Nanobody replacements against toxin HigB-2

Target, toxin HigB-2: MLFIETHIFTEDVKELLNDDEYREFQQFMADNPDWGDVIQNTGGLRKIRWAARGKGKRGGVRVIYYHKVTESQIRLLLIYKKGVQDDLSEGDKRQLRALTEGW

Starting nanobody (both chains are numbered sequentially): QVQLVESGGGLVQPGGSLRLSCAASGFTSGLLTMYWVRQAPGKGPEWLSHMVTVLGLKKYTDSVKGRFTISRDNAKNTLYLQMNSLKPDDTAVYYCVAYVENPFGPYYWGQGTQVTVSS

Predicted structure:
């Protein structure tokens, strides 16, 4: 399984997860690439709620990603904590679909 | 052509405020993140703040947190930096930067706008 990060994901993951927690997340995603819920009207993006082992509910993160099955790739777009934003707006979904066009 | 144009810089007294604008044009796809970066004389670039084009996600470096506010007007495709409680140490050229995710870069930089904080 190949992991491809957006630039902003690479920056933000360093502040939200330590190296061991991120490796745990990557292993979880490799074993469960379709665990995240499909986000309608985004061209197949998924949103997952995840927390490292030993973290409580408040230790969790949200990740927006794409599973490119034909290339065995997980493309990591965004990572953030709950409470920063609840849901994607319809405008957000249109922007994400335009971003992912041709993926 | 991709273009970023900053404006709103100038001379201001300590404690004052300025609002910087960055008009973005020519971006067709791949634009997920916009940044404000400053470069003071004799220093390297300092990445101050970014805003993701979806979800309203924002981040600030510690030196400006609480004093600077990043925002975006989607209708005008314009990024803003509201700068309050300005200090002489905020004197720098301020750049608007966009990162295009197809094929994961490159960075596009505006020409910058000078901000000078002095008595």
């Amino acid at each position: 399984m190949l992991f491809i990060e957006t630039h902003i994901f690479t920056e933000d993951v360093k502040e939200l997860l330590n190296d061991d927690e991120y490796r745990e997340f990557q292993q979880f995603m490799a074993d469960n690439p379709d665990w995240g819920d499909v986000i309608q009207n985004t061209g197949g993006l998924r949103k997952i709620r995840w927390a490292a082992r030993g973290k409580g509910k408040r230790g969790g993160v949200r990740v927006i990603y794409y599973h490119k099955v034909t290339e065995s790739q997980i493309r990591l777009l965004l990572i953030y904590k709950k409470g920063v934003q609840d849901d994607l707006s319809e405008g957000d979904k249109r922007q994400l679909r335009a971003l992912t066009e041709g993926w | 052509q991709v273009q970023l144009v900053e404006s709103g810089g100038g001379l201001v007294q300590p404690g004052g405020s300025l609002r910087l604008s960055c008009a973005a044009s020519g971006f067709t796809s791949g634009l997920l993140t916009m940044y404000w970066v400053r470069q003071a004389p004799g220093k390297g670039p300092e990445w101050l703040s970014h805003m993701v084009t979806v979800l309203g996600l924002k981040k600030y470096t510690d030196s400006v947190k609480g004093r600077f506010t990043i925002s975006r007007d989607n209708a005008k495709n314009t990024l803003y930096l509201q700068m309050n409680s300005l200090k002489p140490d905020d004197t720098a050229v301020y750049y608007c930067v966009a990162y295009v995710e197809n094929p994961f870069g490159p960075y596009y930089w505006g020409q910058g706008t000078q901000v000078t904080v002095s008595s």

All structures and effects described here are model predictions, untested by experiment.

1. L55->F/K59->L leaves predicted binding about unchanged from the starting design, the initial baseline. In CDR2, L55 rests against target Y80 and L88 and makes a backbone hydrogen bond to D92. F55 loses that bond but reaches further, including to target I64 and L78. L59 gives up the lysine's salt bridge to target E15 while touching D12 and E15. Gains and losses may cancel, and the baseline stays.

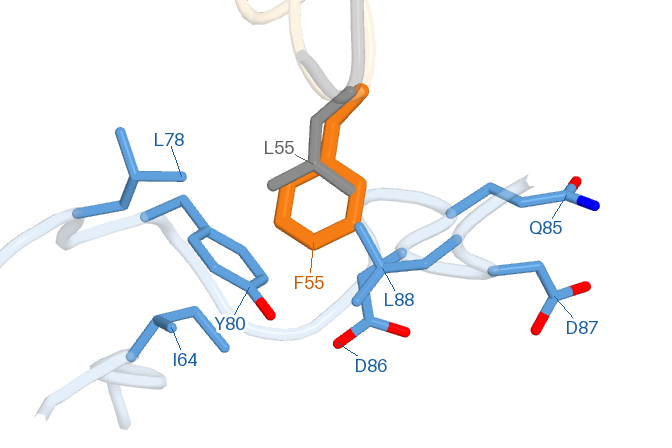
L55->F near target L78, Y80 and L88, with the old side chain gray, the new one orange and target residues blue. Here and below, any dashes link polar atoms that lie close in one sampled model; some don't hold up in repeat predictions, and the text doesn't count them.

2. With L55->G, predicted binding is weaker. Glycine retains the backbone hydrogen bond to target D92 but has no side chain to meet Y80 and L88. This single replacement suggests that the hydrophobic contact matters in its own right.

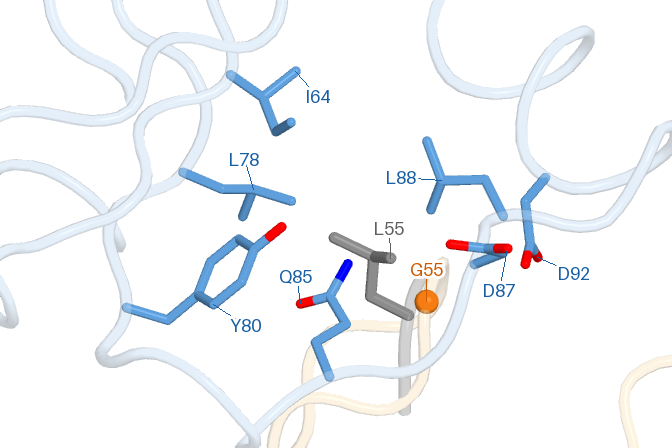
L55->G with target Y80, L88 and D92.

3. V54->K/L55->Y/K59->H is strongly disfavored by the calculation. The model cannot place this variant reliably, so its contacts are unknown. In the baseline, V54 lies against target D92, Q95 and L96. A long, charged lysine may fit poorly there, but the three CDR2 replacements cannot be separated.

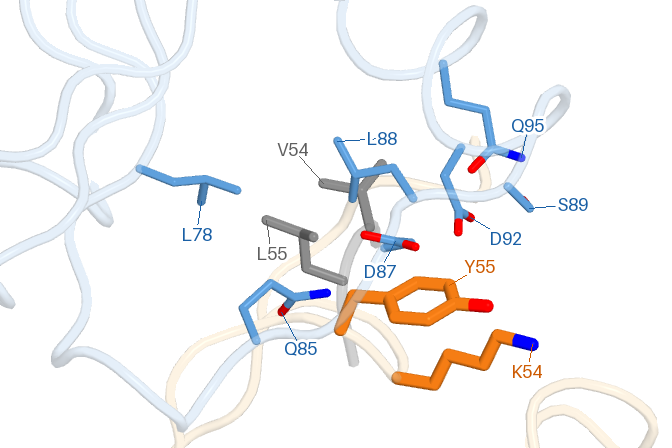
L55->Y and V54->K with target L78, L88, D92 and Q95.

4. L32->Q/T53->L/Y107->Q has little effect on predicted binding, and the baseline stands. In CDR1, Q32 abandons the leucine's contacts with target T6, I8 and L99, and in CDR3, Q107 loses the tyrosine's hydrogen bond to H7. Position 53 stays peripheral. New contacts from binder G30 to target Q95 and binder L31 to target L78 may compensate.

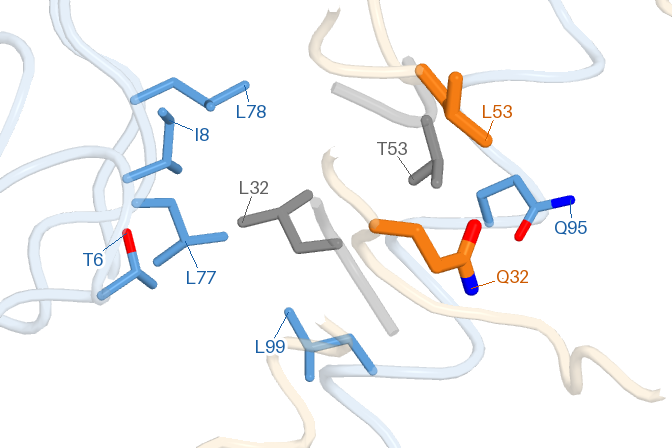
L32->Q and T53->L with target T6, I8, Q95 and L99.

5. Y35->F/L55->I is predicted to destabilize the complex. Without its hydroxyl, binder residue 35 can no longer hydrogen-bond to target H7 and E11. I55 touches target L78, Y80 and D86 but loses L88 and the backbone bond to D92. Either replacement could be responsible, and a new salt bridge from binder R72 to D92 evidently does not make up the loss.

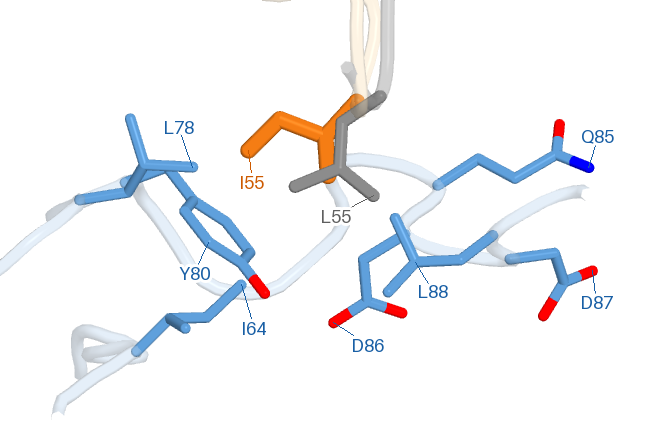
L55->I with target L78, Y80, D86 and L88.

6. For S29->D/L55->E, predicted binding is much weaker, and no dependable arrangement of the complex emerges. Binder S29 only grazes target A98 in the baseline. Glutamate at 55 would bring a negative charge to hydrophobic Y80 and L88, close to acidic D87 and D92. That is a plausible penalty, although D29 may contribute.

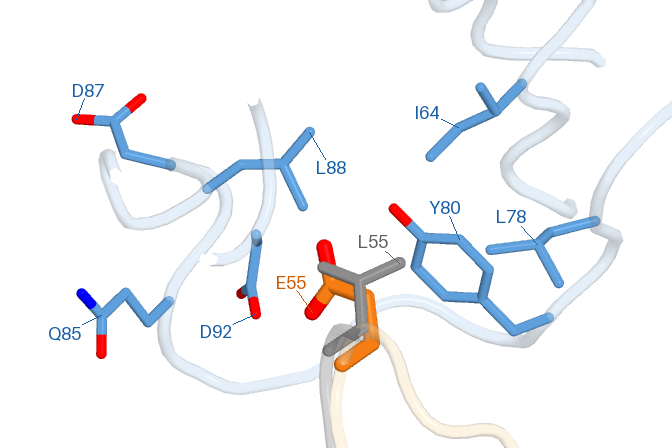
L55->E with target Y80, D87, L88 and D92.

7. The calculation strongly disfavors L55->T/Y107->Q and leaves the binder's position uncertain. Since Q107 was tolerated in variant 4, albeit with different partners, T55 is the likelier cause. Threonine is shorter and more polar than leucine and probably covers target Y80 and L88 poorly.

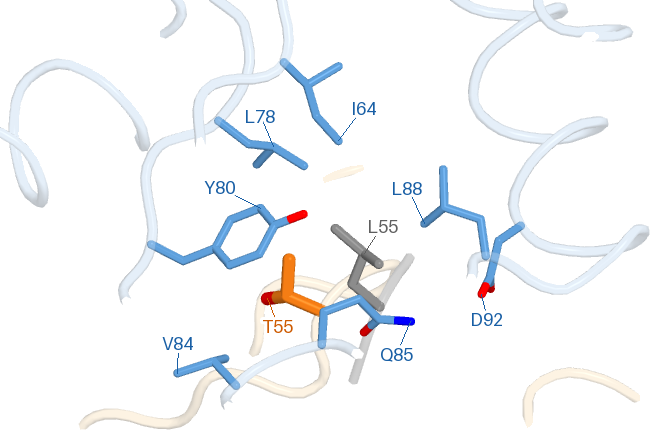
L55->T with target Y80, L88 and D92.

8. G56->N leaves predicted binding essentially level. This CDR2 glycine makes no lasting contact with the target, and asparagine merely brushes Q85, apparently too little to matter. The starting design remains the baseline.

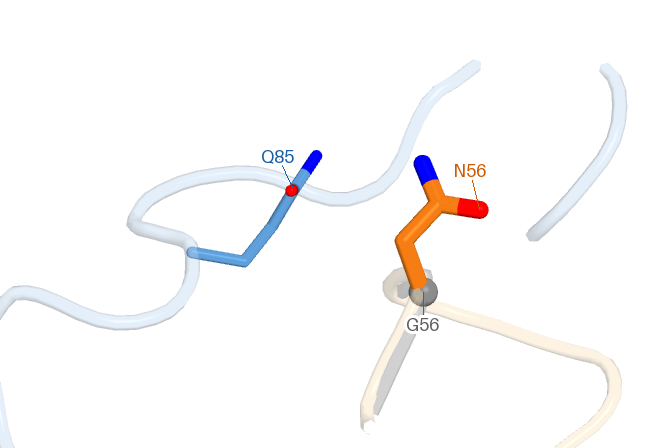
G56->N beside target Q85.

9. Predicted binding is reduced by L32->F/T33->S/V54->I. F32 keeps the leucine's contacts and adds target L78, while S33 sits more closely against I8. However, I54 loses the valine's contact with target Q95, and binder E101 loses its hydrogen bond to the H7 backbone. The bulkier side chains may shift the loops, though no single cause is isolated.

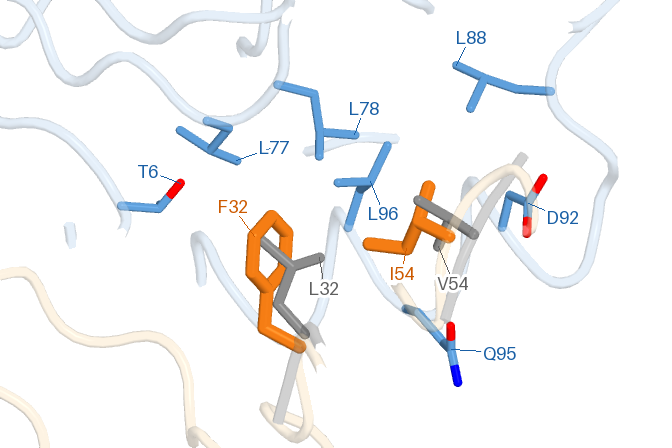
L32->F and V54->I with target T6, L78, Q95 and L96.

10. S29->L/Y99->F is favored by the calculation and becomes the baseline. In CDR1, L29 settles against A98 on the target's C-terminal helix, which serine hardly reached. In CDR3, F99 preserves the ring contact with target H7. Binder L32 withdraws from the interface, while L31 and V54 gain target L78 and V52 gains I8. Better hydrophobic contact is a reasonable explanation, but neither replacement is tested alone.

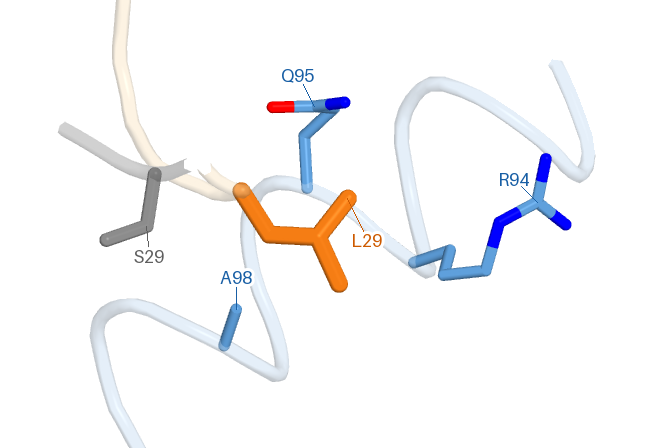
S29->L near target R94, Q95 and A98, with the old binder superimposed on the new pose.

11. G30->Y/L31->F/T33->V gives weaker predicted binding. Y30 reaches target Q95 and L99, and V33 keeps the contact with I8, but F31 leaves the patch of T6, L78 and L99 that leucine occupied. Binder E101 also loses its hydrogen bond to the I8 backbone. Two new aromatic rings may be more than this part of CDR1 can accommodate.

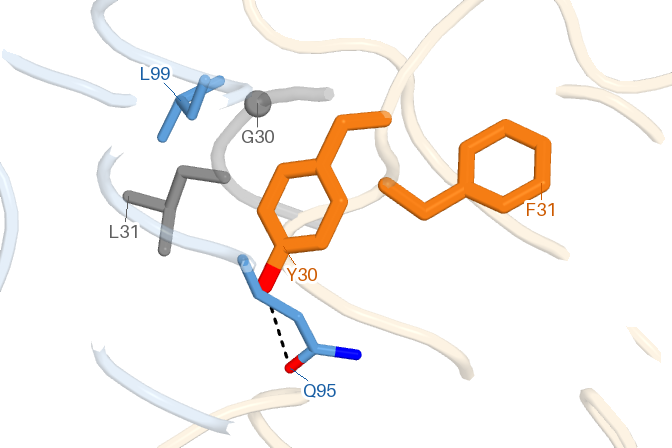
L31->F and G30->Y near target Q95 and L99, with the old binder superimposed on the new pose.

12. T53->N is predicted to stabilize the complex and is carried forward. Threonine at this CDR2 position skims target D92, and asparagine only skims D92 and Q95. Binder L29 gains contact with target R94. These small differences do not clearly explain the improvement.

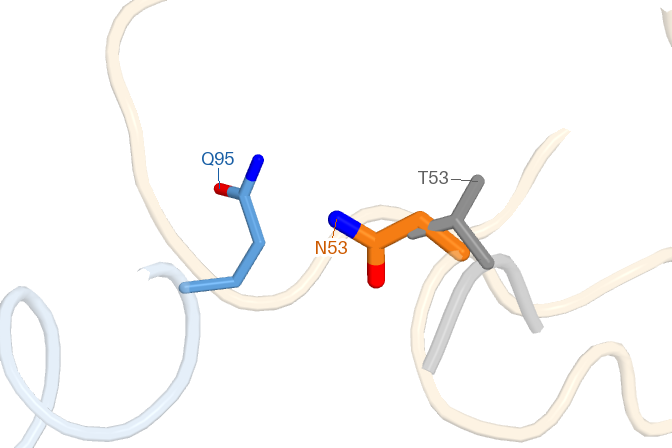
T53->N beside target Q95.

13. Predicted binding improves with L32->I/V52->T/P106->R, which becomes the new baseline. T52 lies against target I8 just as the similarly shaped valine did. Binder positions 32 and 106 make no persistent target contact before or after, and L29 shifts from target R94 to A98. The contacts do not account for the gain, which might instead reflect loop shape.

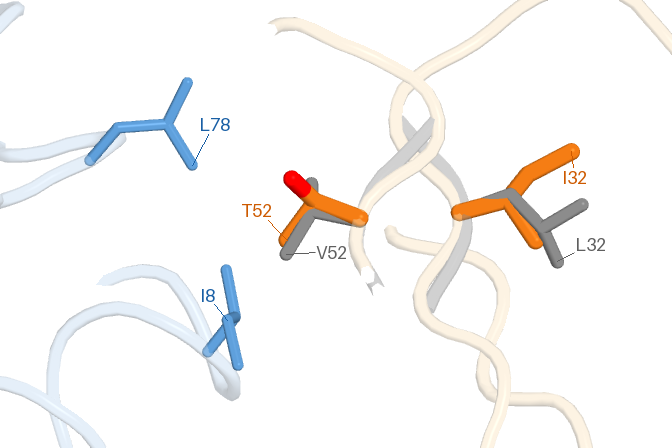
V52->T and L32->I with target I8 and L78.

14. With F99->L, predicted binding is about the same, so F99 is retained. Leucine keeps the contact with target H7 and adds I8, while binder T52 loses I8, L57 loses L78 and Y107 loses its hydrogen bond to H7. An aromatic ring appears optional at this position.

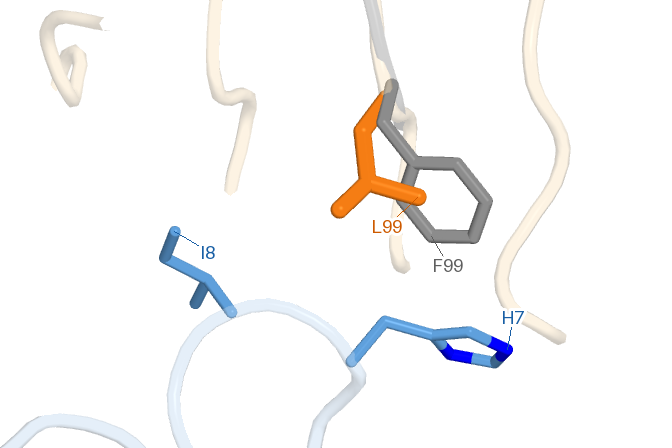
F99->L with target H7 and I8.

15. I32->Y/N53->T is predicted to destabilize the complex severely, and the model finds no reliable binding geometry. Neither baseline residue makes substantial target contact. Restoring T53 may undo the gain of variant 12, but earlier baselines docked with threonine there. This points tentatively to the large tyrosine disturbing CDR1.

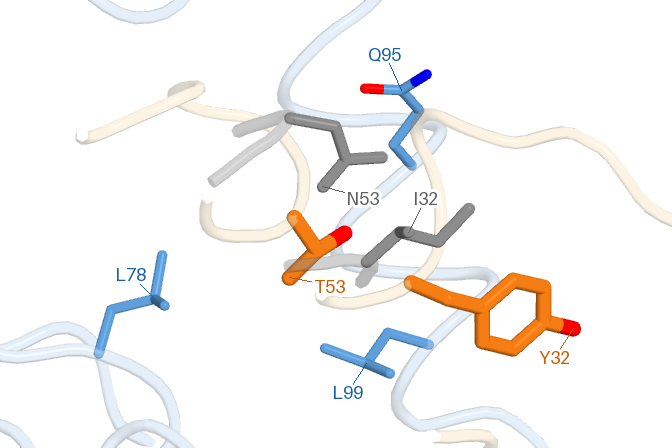
N53->T and I32->Y with target L78, Q95 and L99.

16. L31->S/E101->Y greatly reduces predicted binding, leaving no trustworthy model of the complex. Serine is too small and polar to reproduce the contacts of L31 with target T6, L78 and L99. Tyrosine removes the CDR3 carboxylate that hydrogen-bonds to the backbone of target H7 and I8. Either loss could explain the result.

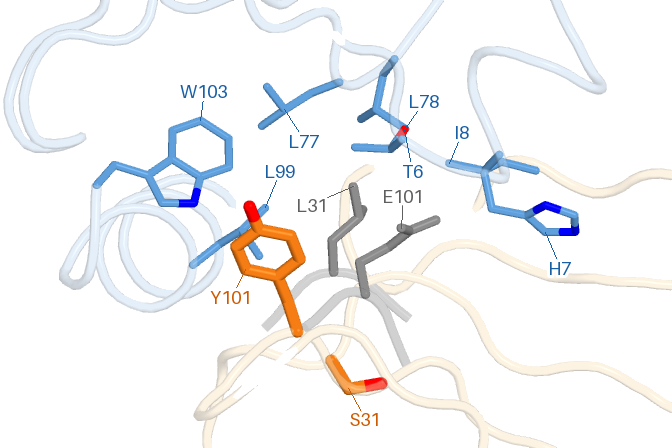
E101->Y and L31->S with target T6, H7, I8, L78 and L99.

The best design overall is variant 13, which carries S29->L/L32->I/V52->T/T53->N/Y99->F/P106->R. Its predicted binding is much stronger than that of the starting nanobody, and its interface is modelled with confidence.

Final sequence: QVQLVESGGGLVQPGGSLRLSCAASGFTLGLITMYWVRQAPGKGPEWLSHMTNVLGLKKYTDSVKGRFTISRDNAKNTLYLQMNSLKPDDTAVYYCVAFVENPFGRYYWGQGTQVTVSS

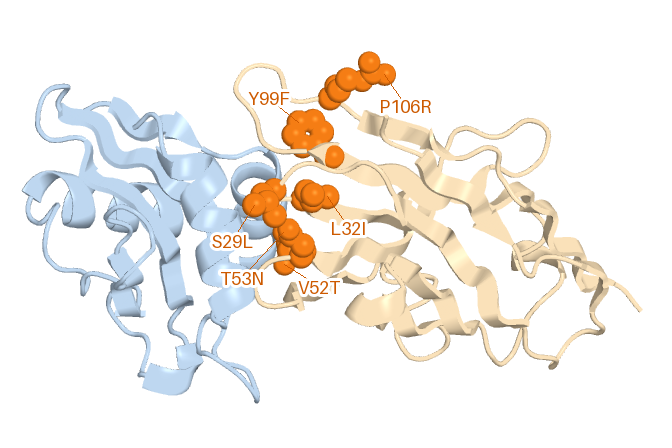
The final complex, with the target pale blue, the binder pale orange and side chains that differ from the start as orange spheres.

The predictions favor hydrophobic side chains of moderate size over the target's L78–Y80 strand and C-terminal helix. Binder L55 has the clearest support, covering Y80 and L88 while its backbone bonds to D92, and phenylalanine is the only alternative tolerated in the variants tried. Binder V54 and L57 meet target L78, L31 spans T6, L78 and L99, and L29 rests on Q95 and A98.

Around the target's N-terminal helix, the favored design combines close contact with hydrogen bonding. Binder E101 bonds to the backbone of H7 and I8, Y35 to E11, H50 to D12 and Y107 to H7. The small threonines at 33 and 52 touch I8, and phenylalanine or leucine at 99 suits H7. At the edge of the interface, asparagine is preferred to threonine at 53.

The calculations argue against glycine at 55. Less firmly, because these replacements came in combinations, they discourage polar or charged residues at 55, lysine at 54, aromatic rings at 30–32, and giving up L31, the Y35 hydroxyl or the E101 carboxylate.